# Fitting a minibinder to a mycobacterial DUF892 protein

How can one small protein cover greasy patches while also accommodating the charges around them? This site on a DUF892 family protein from Mycobacterium poses that problem: its helices place aromatic and aliphatic side chains, alanines and glycines among glutamates and arginines. All structures and outcomes here are computed predictions, with no experiment to confirm them.

The target sequence: MVMTDPVSAPSDEAVRLWVESYQGEVLGEAYFAGMAKRVTDPVLREKVDLLRCLERSTKELLEPVIKRLGVAAEPDQAILDAAGNVADVEYLPMLQTFATAAAEYLGRYTRLRKLVEPSDAAIVDQLIAHELAFELFARRELAGDSDDSTEPIRALSHVTC

The starting minibinder, 92 residues long: MFIKEISEEEEKLNIQLFIDYLKENVKKVSEHSFKQVFLILISSPLITGKPAGTPELEEEKEKLYKLYKKIDKNDAKAKIELLDILEKRLNA

This is the structural model for those sequences.
């Protein structure tokens, strides 16, 4: 008789959600890096650089999971180049677009949380915290309350700039 | 932009799952957090029925936000009823 069963391999759905989450952060880092080069206002560039830092920090949070899964998750170079060269997206419309998508992303992470082992639940909770901090930042920026808009992002425990 | 396009059906499912999670945990969610997630939900075009970035969406958000302002913030049943309203809109 087996005294302990090995931990089950993650479902195909969990693997897909992990990989998509990781790829979203890789592409997000490229996107904000590209946007920072195009923005001329240094105050706005500093905030875009913070968003790049957020995407990178969350990508790095996910790297141990991706390595443990043993899957190829890096986006194709053409897709990375496209993400870094998105033209014609202005700062406030960009924030509105991402804030509008927050409900869908929270649902995606809620689904992932139900699928992962308890040992990974904290990582998914940090993905949720990322989205909530970004939404609060975006909402404050869109309302013109920019004095303390960045604090929710800078307070995230995994964010290192 | 790196947001992958997903079907409207999958987007609705994801939002529905989030609503279900909130209903299951309504007593554990602080008033501040509930307000934030309610604001997130009423910003969705799939719940408002209005296009993102339009005055029509902002008008519909204000209507839904007035419902939130009227409830007793300590009343879990009232919070669930708000979430039921959003769920009906999502599935309309």
């Amino acid at each position: 008789m087996v005294m302990t069963d090995p931990v089950s391999a993650p479902s195909d759905e969990a693997v897909r959600l992990w990989v998509e989450s990781y790829q979203g952060e890789v592409l997000g880092e490229a996107y904000f890096a590209g946007m920072a080069k195009r923005v001329t206002d240094p105050v706005l560039r500093e905030k875009v650089d913070l968003l790049r830092c957020l995407e990178r920090s969350t990508k790095e949070l996910l790297e141990p999971v991706i390595k443990r899964l043993g899957v190829a998750a890096e986006p194709d170079q053409a897709i990375l180049d496209a993400a870094g060269n998105v033209a014609d997206v202005e700062y406030l419309p960009m924030l509105q677009t991402f804030a509008t998508a927050a409900a869908e992303y929270l649902g995606r992470y809620t689904r992932l949380r139900k699928l992962v082992e308890p040992s990974d639940a904290a990582i998914v909770d940090q993905l949720i915290a990322h989205e909530l901090a970004f939404e609060l930042f975006a909402r404050r920026e869109l309302a013109g309350d920019s004095d303390d808009s960045t604090e929710p992002i800078r307070a995230l425990s995994h964010v290192t700039c | 932009m790196f947001i992958k396009e997903i079907s409207e059906e999958e987007e609705k499912l994801n939002i529905q799952l989030f609503i279900d999670y909130l209903k299951e945990n309504v007593k554990k969610v602080s008033e501040h957090s509930f307000k934030q997630v309610f604001l997130i939900l009423i910003s969705s075009p799939l719940i408002t029925g209005k296009p993102a970035g339009t005055p029509e969406l902002e008008e519909e958000k204000e209507k839904l936000y007035k419902l939130y302002k009227k409830i007793d913030k300590n009343d879990a049943k009232a919070k669930i009823e708000l979430l039921d309203i959003l769920e009906k809109r999502l599935n309309a």

Each variant adds mutations to the best binder so far, called the baseline, and is compared with it.

## The opening loop and first helix

What happens with F2->N + F18->W? The variant is a far poorer predicted binder. In the baseline, loop residue F2 lies against target G24, L27, G28 and F98, while F18 in helix 1 meets target L106. The variant has no reliable placement. Losing a hydrophobic ring or enlarging the other could each be responsible.

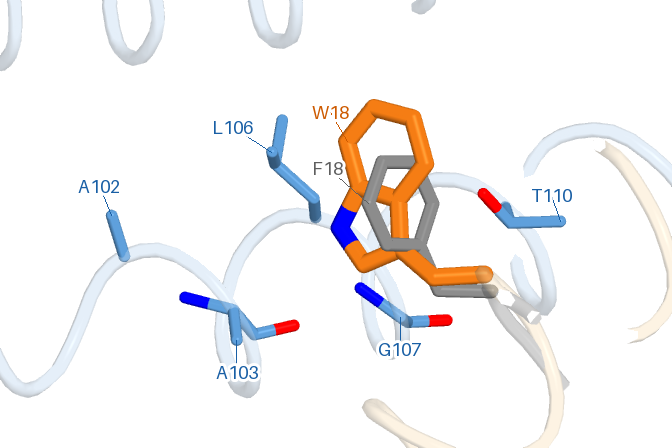
F18->W is overlaid on the earlier pose, with the old side chain gray, the new one orange, and target residues including L106 and G107 blue. Only one of the repeated predictions is pictured each time, with dashes for its possible hydrogen bonds; the discussion ignores those that don't recur across predictions.

How does L13->F fare? It is predicted to be very harmful. The leucine, in helix 1, has no lasting contact with the target, yet with phenylalanine the binder's position becomes uncertain. The contacts do not explain why.

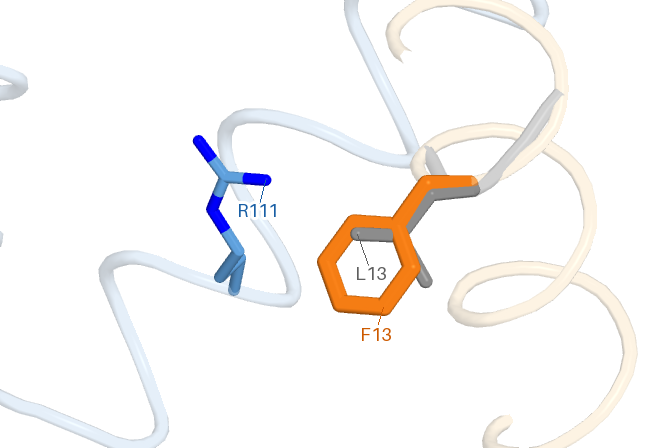
L13->F is laid onto the earlier pose beside target R111.

What does L17->A do? It gives a far better predicted binder and becomes the baseline. This helix 1 residue touches target R111 before and after. Elsewhere, binder F2 gains contact with target A83 and a backbone hydrogen bond to target Y105, and binder N14 settles against target E104. A smaller side chain may let the helix and loop seat more closely.

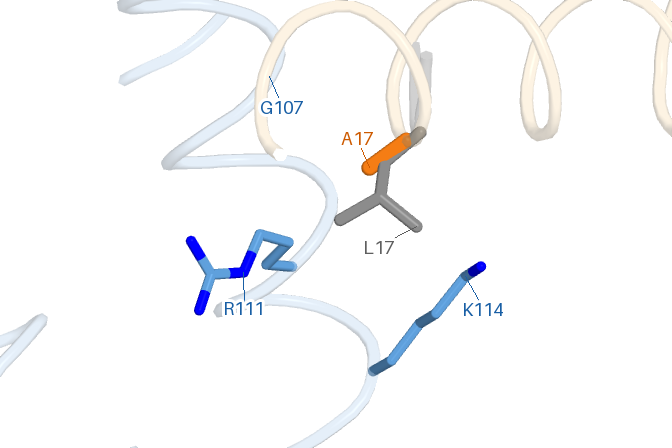
L17->A is shown with target G107, R111 and K114.

## The loop and both contacting helices

What comes of I6->V + I40->Y? The pair is far inferior by the score. Loop residue I6 rests on target E104, and I40 in helix 2 sits among target A102, A103, L106 and E135. No dependable complex emerges after the mutations. Tyrosine may be too bulky there, though the shorter valine could also contribute.

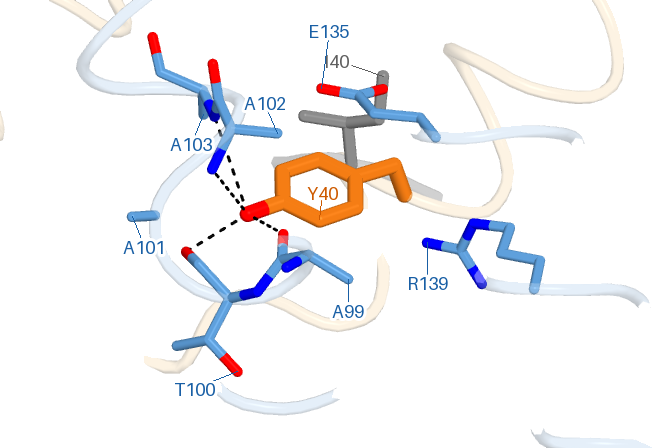
I40->Y appears among target residues including A102, A103 and E135.

And I3->P + K4->R + F18->I? Together they are predicted to be helpful, and all three join A17 in the baseline. Proline keeps the loop against target T97, F98 and A101, though this position loses its backbone hydrogen bond to target Y105. Where lysine only grazes target E20, arginine forms a salt bridge, despite the nearby positive charge of target R108. I18 retains target L106 and adds G107. A stiffer loop, the charge pair or a closer helix fit could each explain the gain.

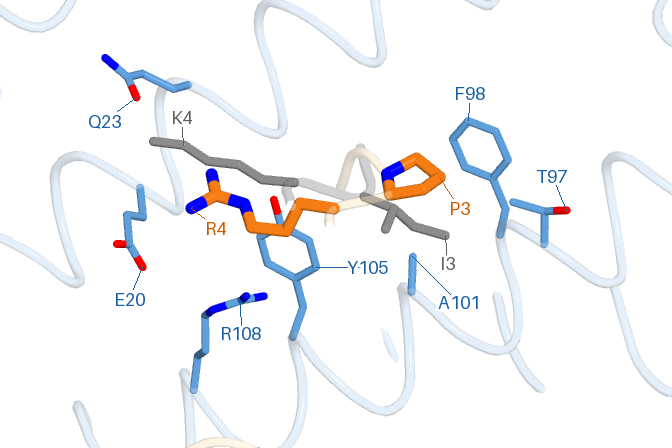
I3->P and K4->R are shown with target residues including E20, F98, Y105 and R108.

How does P3->L + Y21->V compare? It is a much poorer predicted binder, with no trustworthy arrangement on the target. Baseline P3 touches target T97, F98 and A101, and Y21 in helix 1 spans target T110 and I128. Leucine may loosen the loop, while valine may lack the ring's reach.

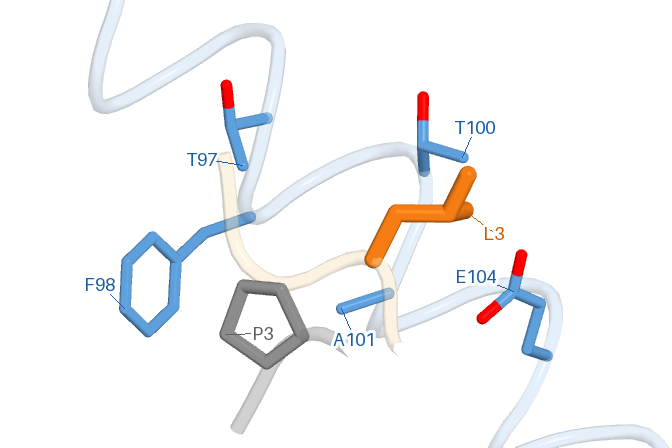
P3->L is superimposed on the earlier pose near target T97, F98 and A101.

What about R4->Y + I6->L + Q36->Y? The combination is predicted to be very harmful. It removes the charge that pairs with target E20 and reshapes the side chain on target E104. It also replaces the helix 2 glutamine that hydrogen bonds to target E135 and the backbone of target L132. The variant cannot be placed reliably, perhaps because those polar links matter.

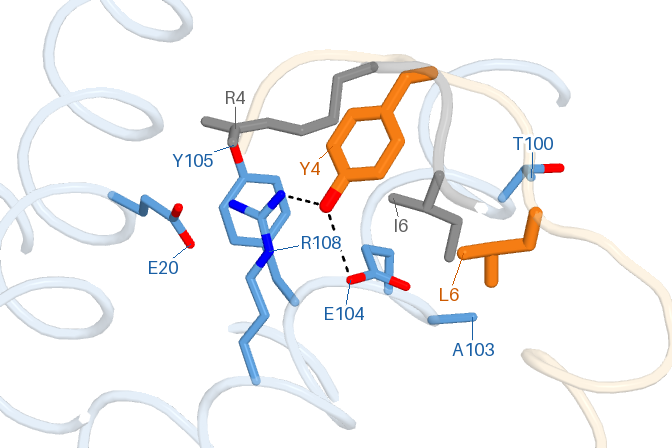
R4->Y and I6->L appear with target residues including E20, E104 and R108.

What is the effect of R4->K + I18->L? By the score, the variant is far inferior. Lysine keeps the salt bridge to target E20 but loses arginine's close packing there, and leucine meets target L106 and G107 just as isoleucine does. Such similar contacts hardly explain so large a drop; exact side-chain shape may matter.

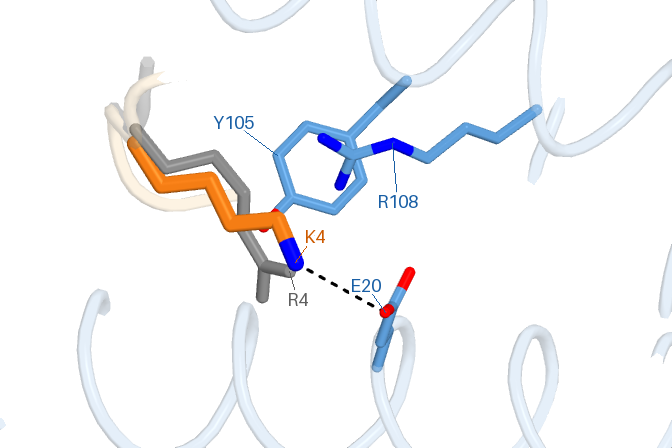
R4->K is shown beside target E20, Y105 and R108.

## The binder's N-terminal tip and helix 1

Where does M1->K + F2->I + P3->Y lead? To a far poorer predicted binder, whose position on the target is unresolved. Baseline M1 nestles among target F98, A102, Y105, H130, E131 and F134, with binder F2 and P3 covering neighboring, largely nonpolar surface. Burying a lysine there is probably costly, but the other mutations may share the blame.

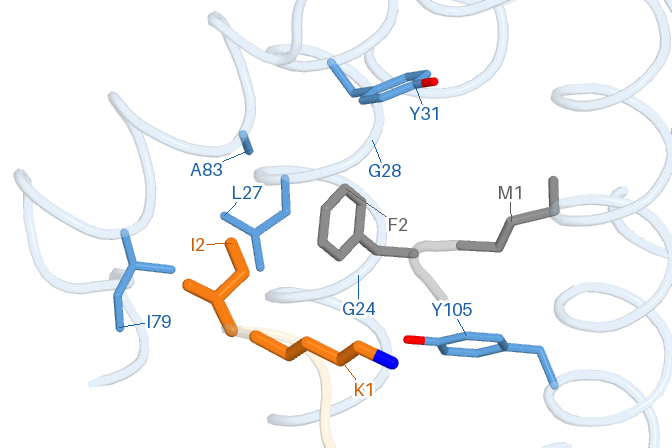
M1->K and F2->I are overlaid on the earlier pose near target L27, Y31, A83 and Y105.

How does F2->Y + A17->E turn out? It is predicted to be strongly harmful. Tyrosine keeps most of phenylalanine's neighbors but exchanges target F98 for G28. Glutamate stays against target T110 and R111 and forms a salt bridge with target K114, while binder E10 loses its own with target R108. A new charge pair does not guarantee a net gain.

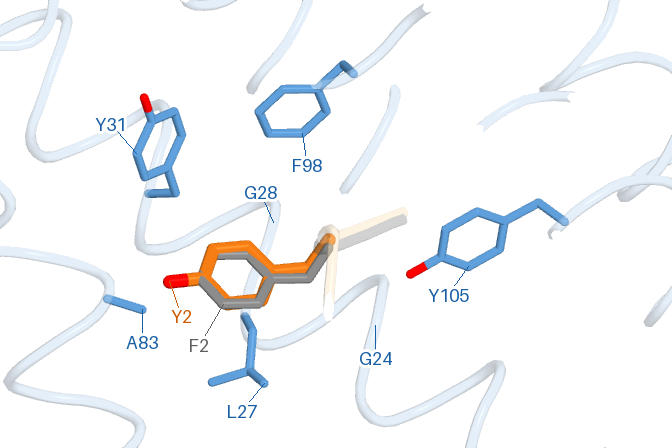
F2->Y appears among target residues including G28, Y31 and F98.

What follows from F2->K + N14->D + A17->K? The result is far inferior by the score, and no convincing complex is modelled. Charges replace the loop's phenyl ring, the small alanine, and the helix 1 asparagine that touches target G107 and hydrogen bonds to target R111. The cost of stripping water from these charges is one possible cause.

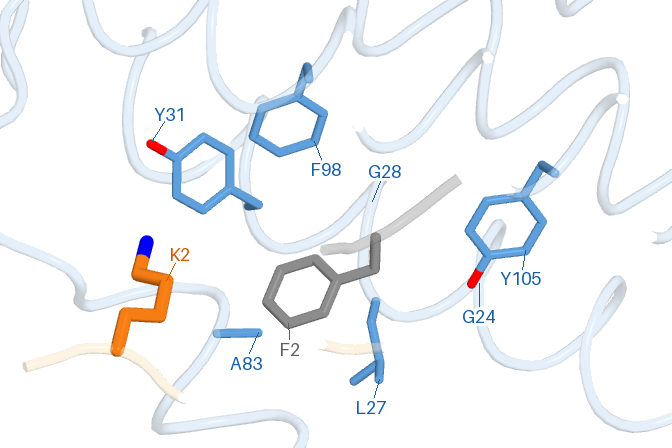
F2->K is laid onto the earlier pose near target L27, Y31 and F98.

## The helical face and the adjoining loop

What does I6->E + L13->I + I40->R change? It makes a much poorer predicted binder. Position 13 still touches target R111. R40 keeps target A103 and forms a salt bridge with target E135, but binder Q36 loses its hold on target L132. Meanwhile, E6 puts a negative charge beside target E104. That repulsion and the disturbed glutamine may outweigh the new bridge.

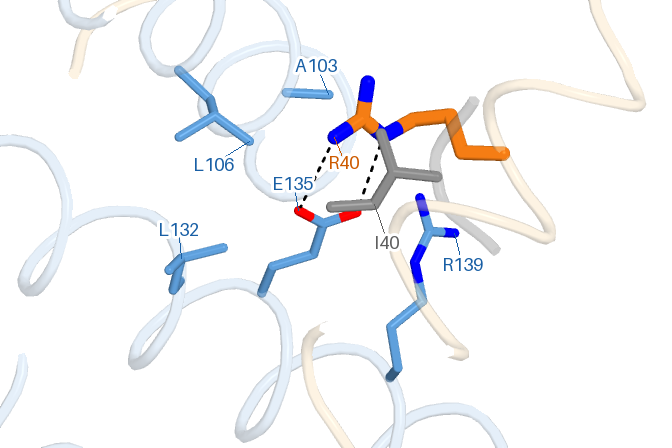
I40->R is shown with target residues including A103, L132 and E135.

And N14->F + I40->K? These mutations are predicted to be very harmful, leaving the binding geometry uncertain. Phenylalanine cannot reproduce asparagine's hydrogen bond to target R111 and may crowd target G107. Lysine brings a long, charged chain to where isoleucine fits against target A103 and E135.

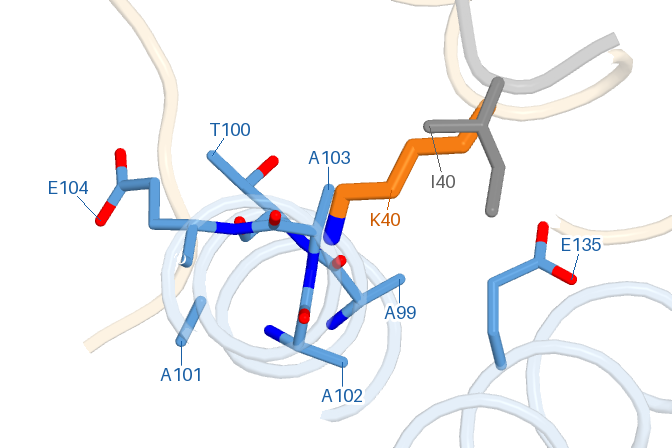
I40->K is superimposed on the earlier pose near target A102, A103 and E135.

What does Y21->I do alone? It is far inferior by the score. Tyrosine reaches target T110 and I128, whereas isoleucine reaches only T110. Binder R4 also loses its packing against target E20. This single mutation suggests that the reach to target I128 is valuable.

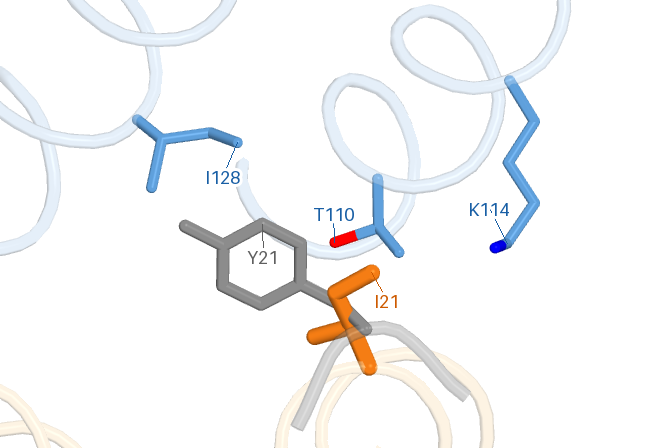
Y21->I appears beside target T110, K114 and I128.

How does R4->G + Y21->F + E24->L fare? It is a poorer predicted binder. Glycine gives up the salt bridge to target E20, and phenylalanine keeps target T110 but misses I128. Position 24 in helix 1 loses a marginal contact with target K114. Binder F2 and E10 also lose polar links to target Y105 and R108, respectively, so no single cause stands out.

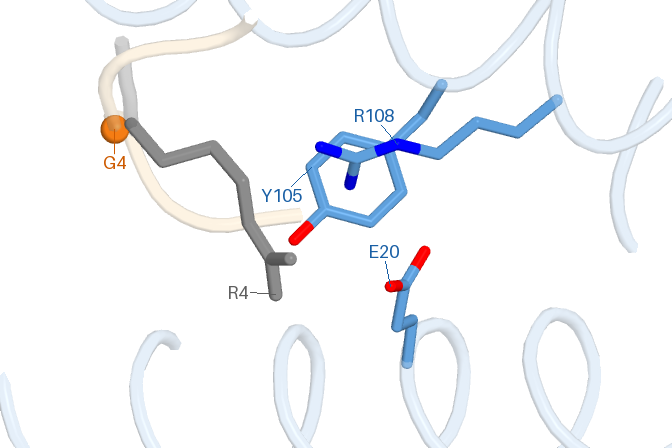
R4->G is shown with target E20, Y105 and R108.

What happens with P3->I + L13->E + Q36->Y? The set is predicted to be highly harmful, and the binder finds no well-defined position. The loop loses proline's rigidity, a charge replaces the leucine against target R111, and tyrosine probably cannot copy glutamine's hydrogen bonds to target L132 and E135.

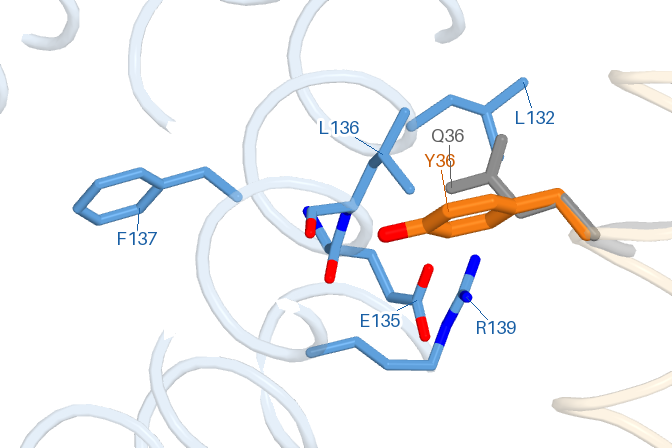
Q36->Y is overlaid on the earlier pose near target L132, E135 and L136.

What comes of I6->Y + I18->F + I40->V? The variant is far inferior by the score. Y6 adds target R108 to its contact with E104, and V40 adds target A102 to A103 and E135. F18 keeps target L106 but loses G107. The contacts explain little here, although the result fits a preference for isoleucine at position 18.

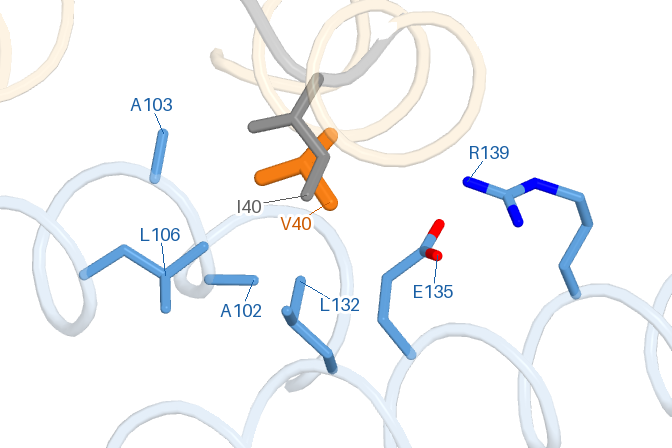
I40->V appears with target residues including A102, A103 and E135.

How does Y21->W + H32->Q compare? It is a better predicted binder, and both mutations are kept. Tryptophan preserves the span across target T110 and I128. In helix 2, glutamine hydrogen bonds to target R140 where histidine has no persistent partner, and binder L39 gains contact with target R139. The broader ring, the new bond or both may account for the improvement.

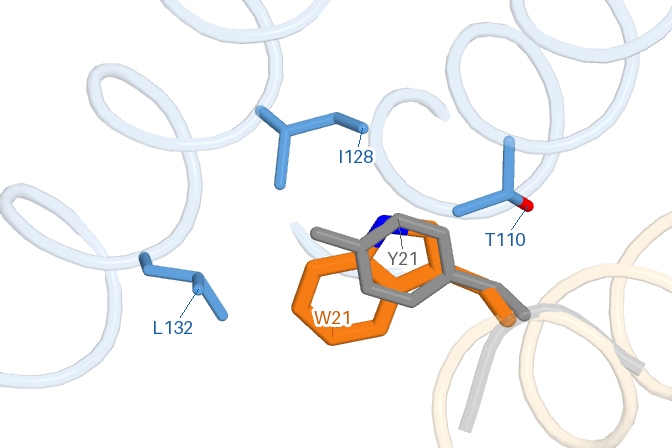
Y21->W is shown beside target T110, I128 and L132.

## The whole interface

The best design carries I3->P + K4->R + L17->A + F18->I + Y21->W + H32->Q. It is a far better predicted binder than the start, and its interface is modelled with confidence.

Its sequence: MFPREISEEEEKLNIQAIIDWLKENVKKVSEQSFKQVFLILISSPLITGKPAGTPELEEEKEKLYKLYKKIDKNDAKAKIELLDILEKRLNA

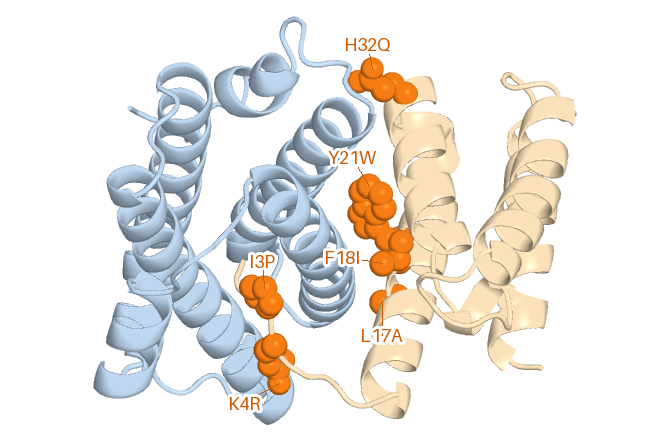
The final complex has the target in pale blue and the binder in pale orange, with side chains that differ from the start as orange spheres.

What does this target want from a binder? In the opening loop, the predictions favor nonpolar M1, F2 and P3 around target F98, then arginine at position 4 for target E20 and isoleucine at position 6. Along helix 1, they favor N14 for its hydrogen bond to target R111, a small residue at 17, isoleucine at 18 against target L106 and G107, and a large aromatic at 21 that reaches target I128. In helix 2, they favor glutamines at 32 and 36 for hydrogen bonds, with aliphatic L39 and I40 against target R139 and E135.

Only positions 13, 17 and 21 are tested alone, so the other preferences are less certain. The predictions argue against phenylalanine at 13, leucine at 17 and a short side chain at 21. More tentatively, they discourage charge at the N-terminal side chains, an acid beside target E104, tyrosine at 36, and bulky or basic residues at 40.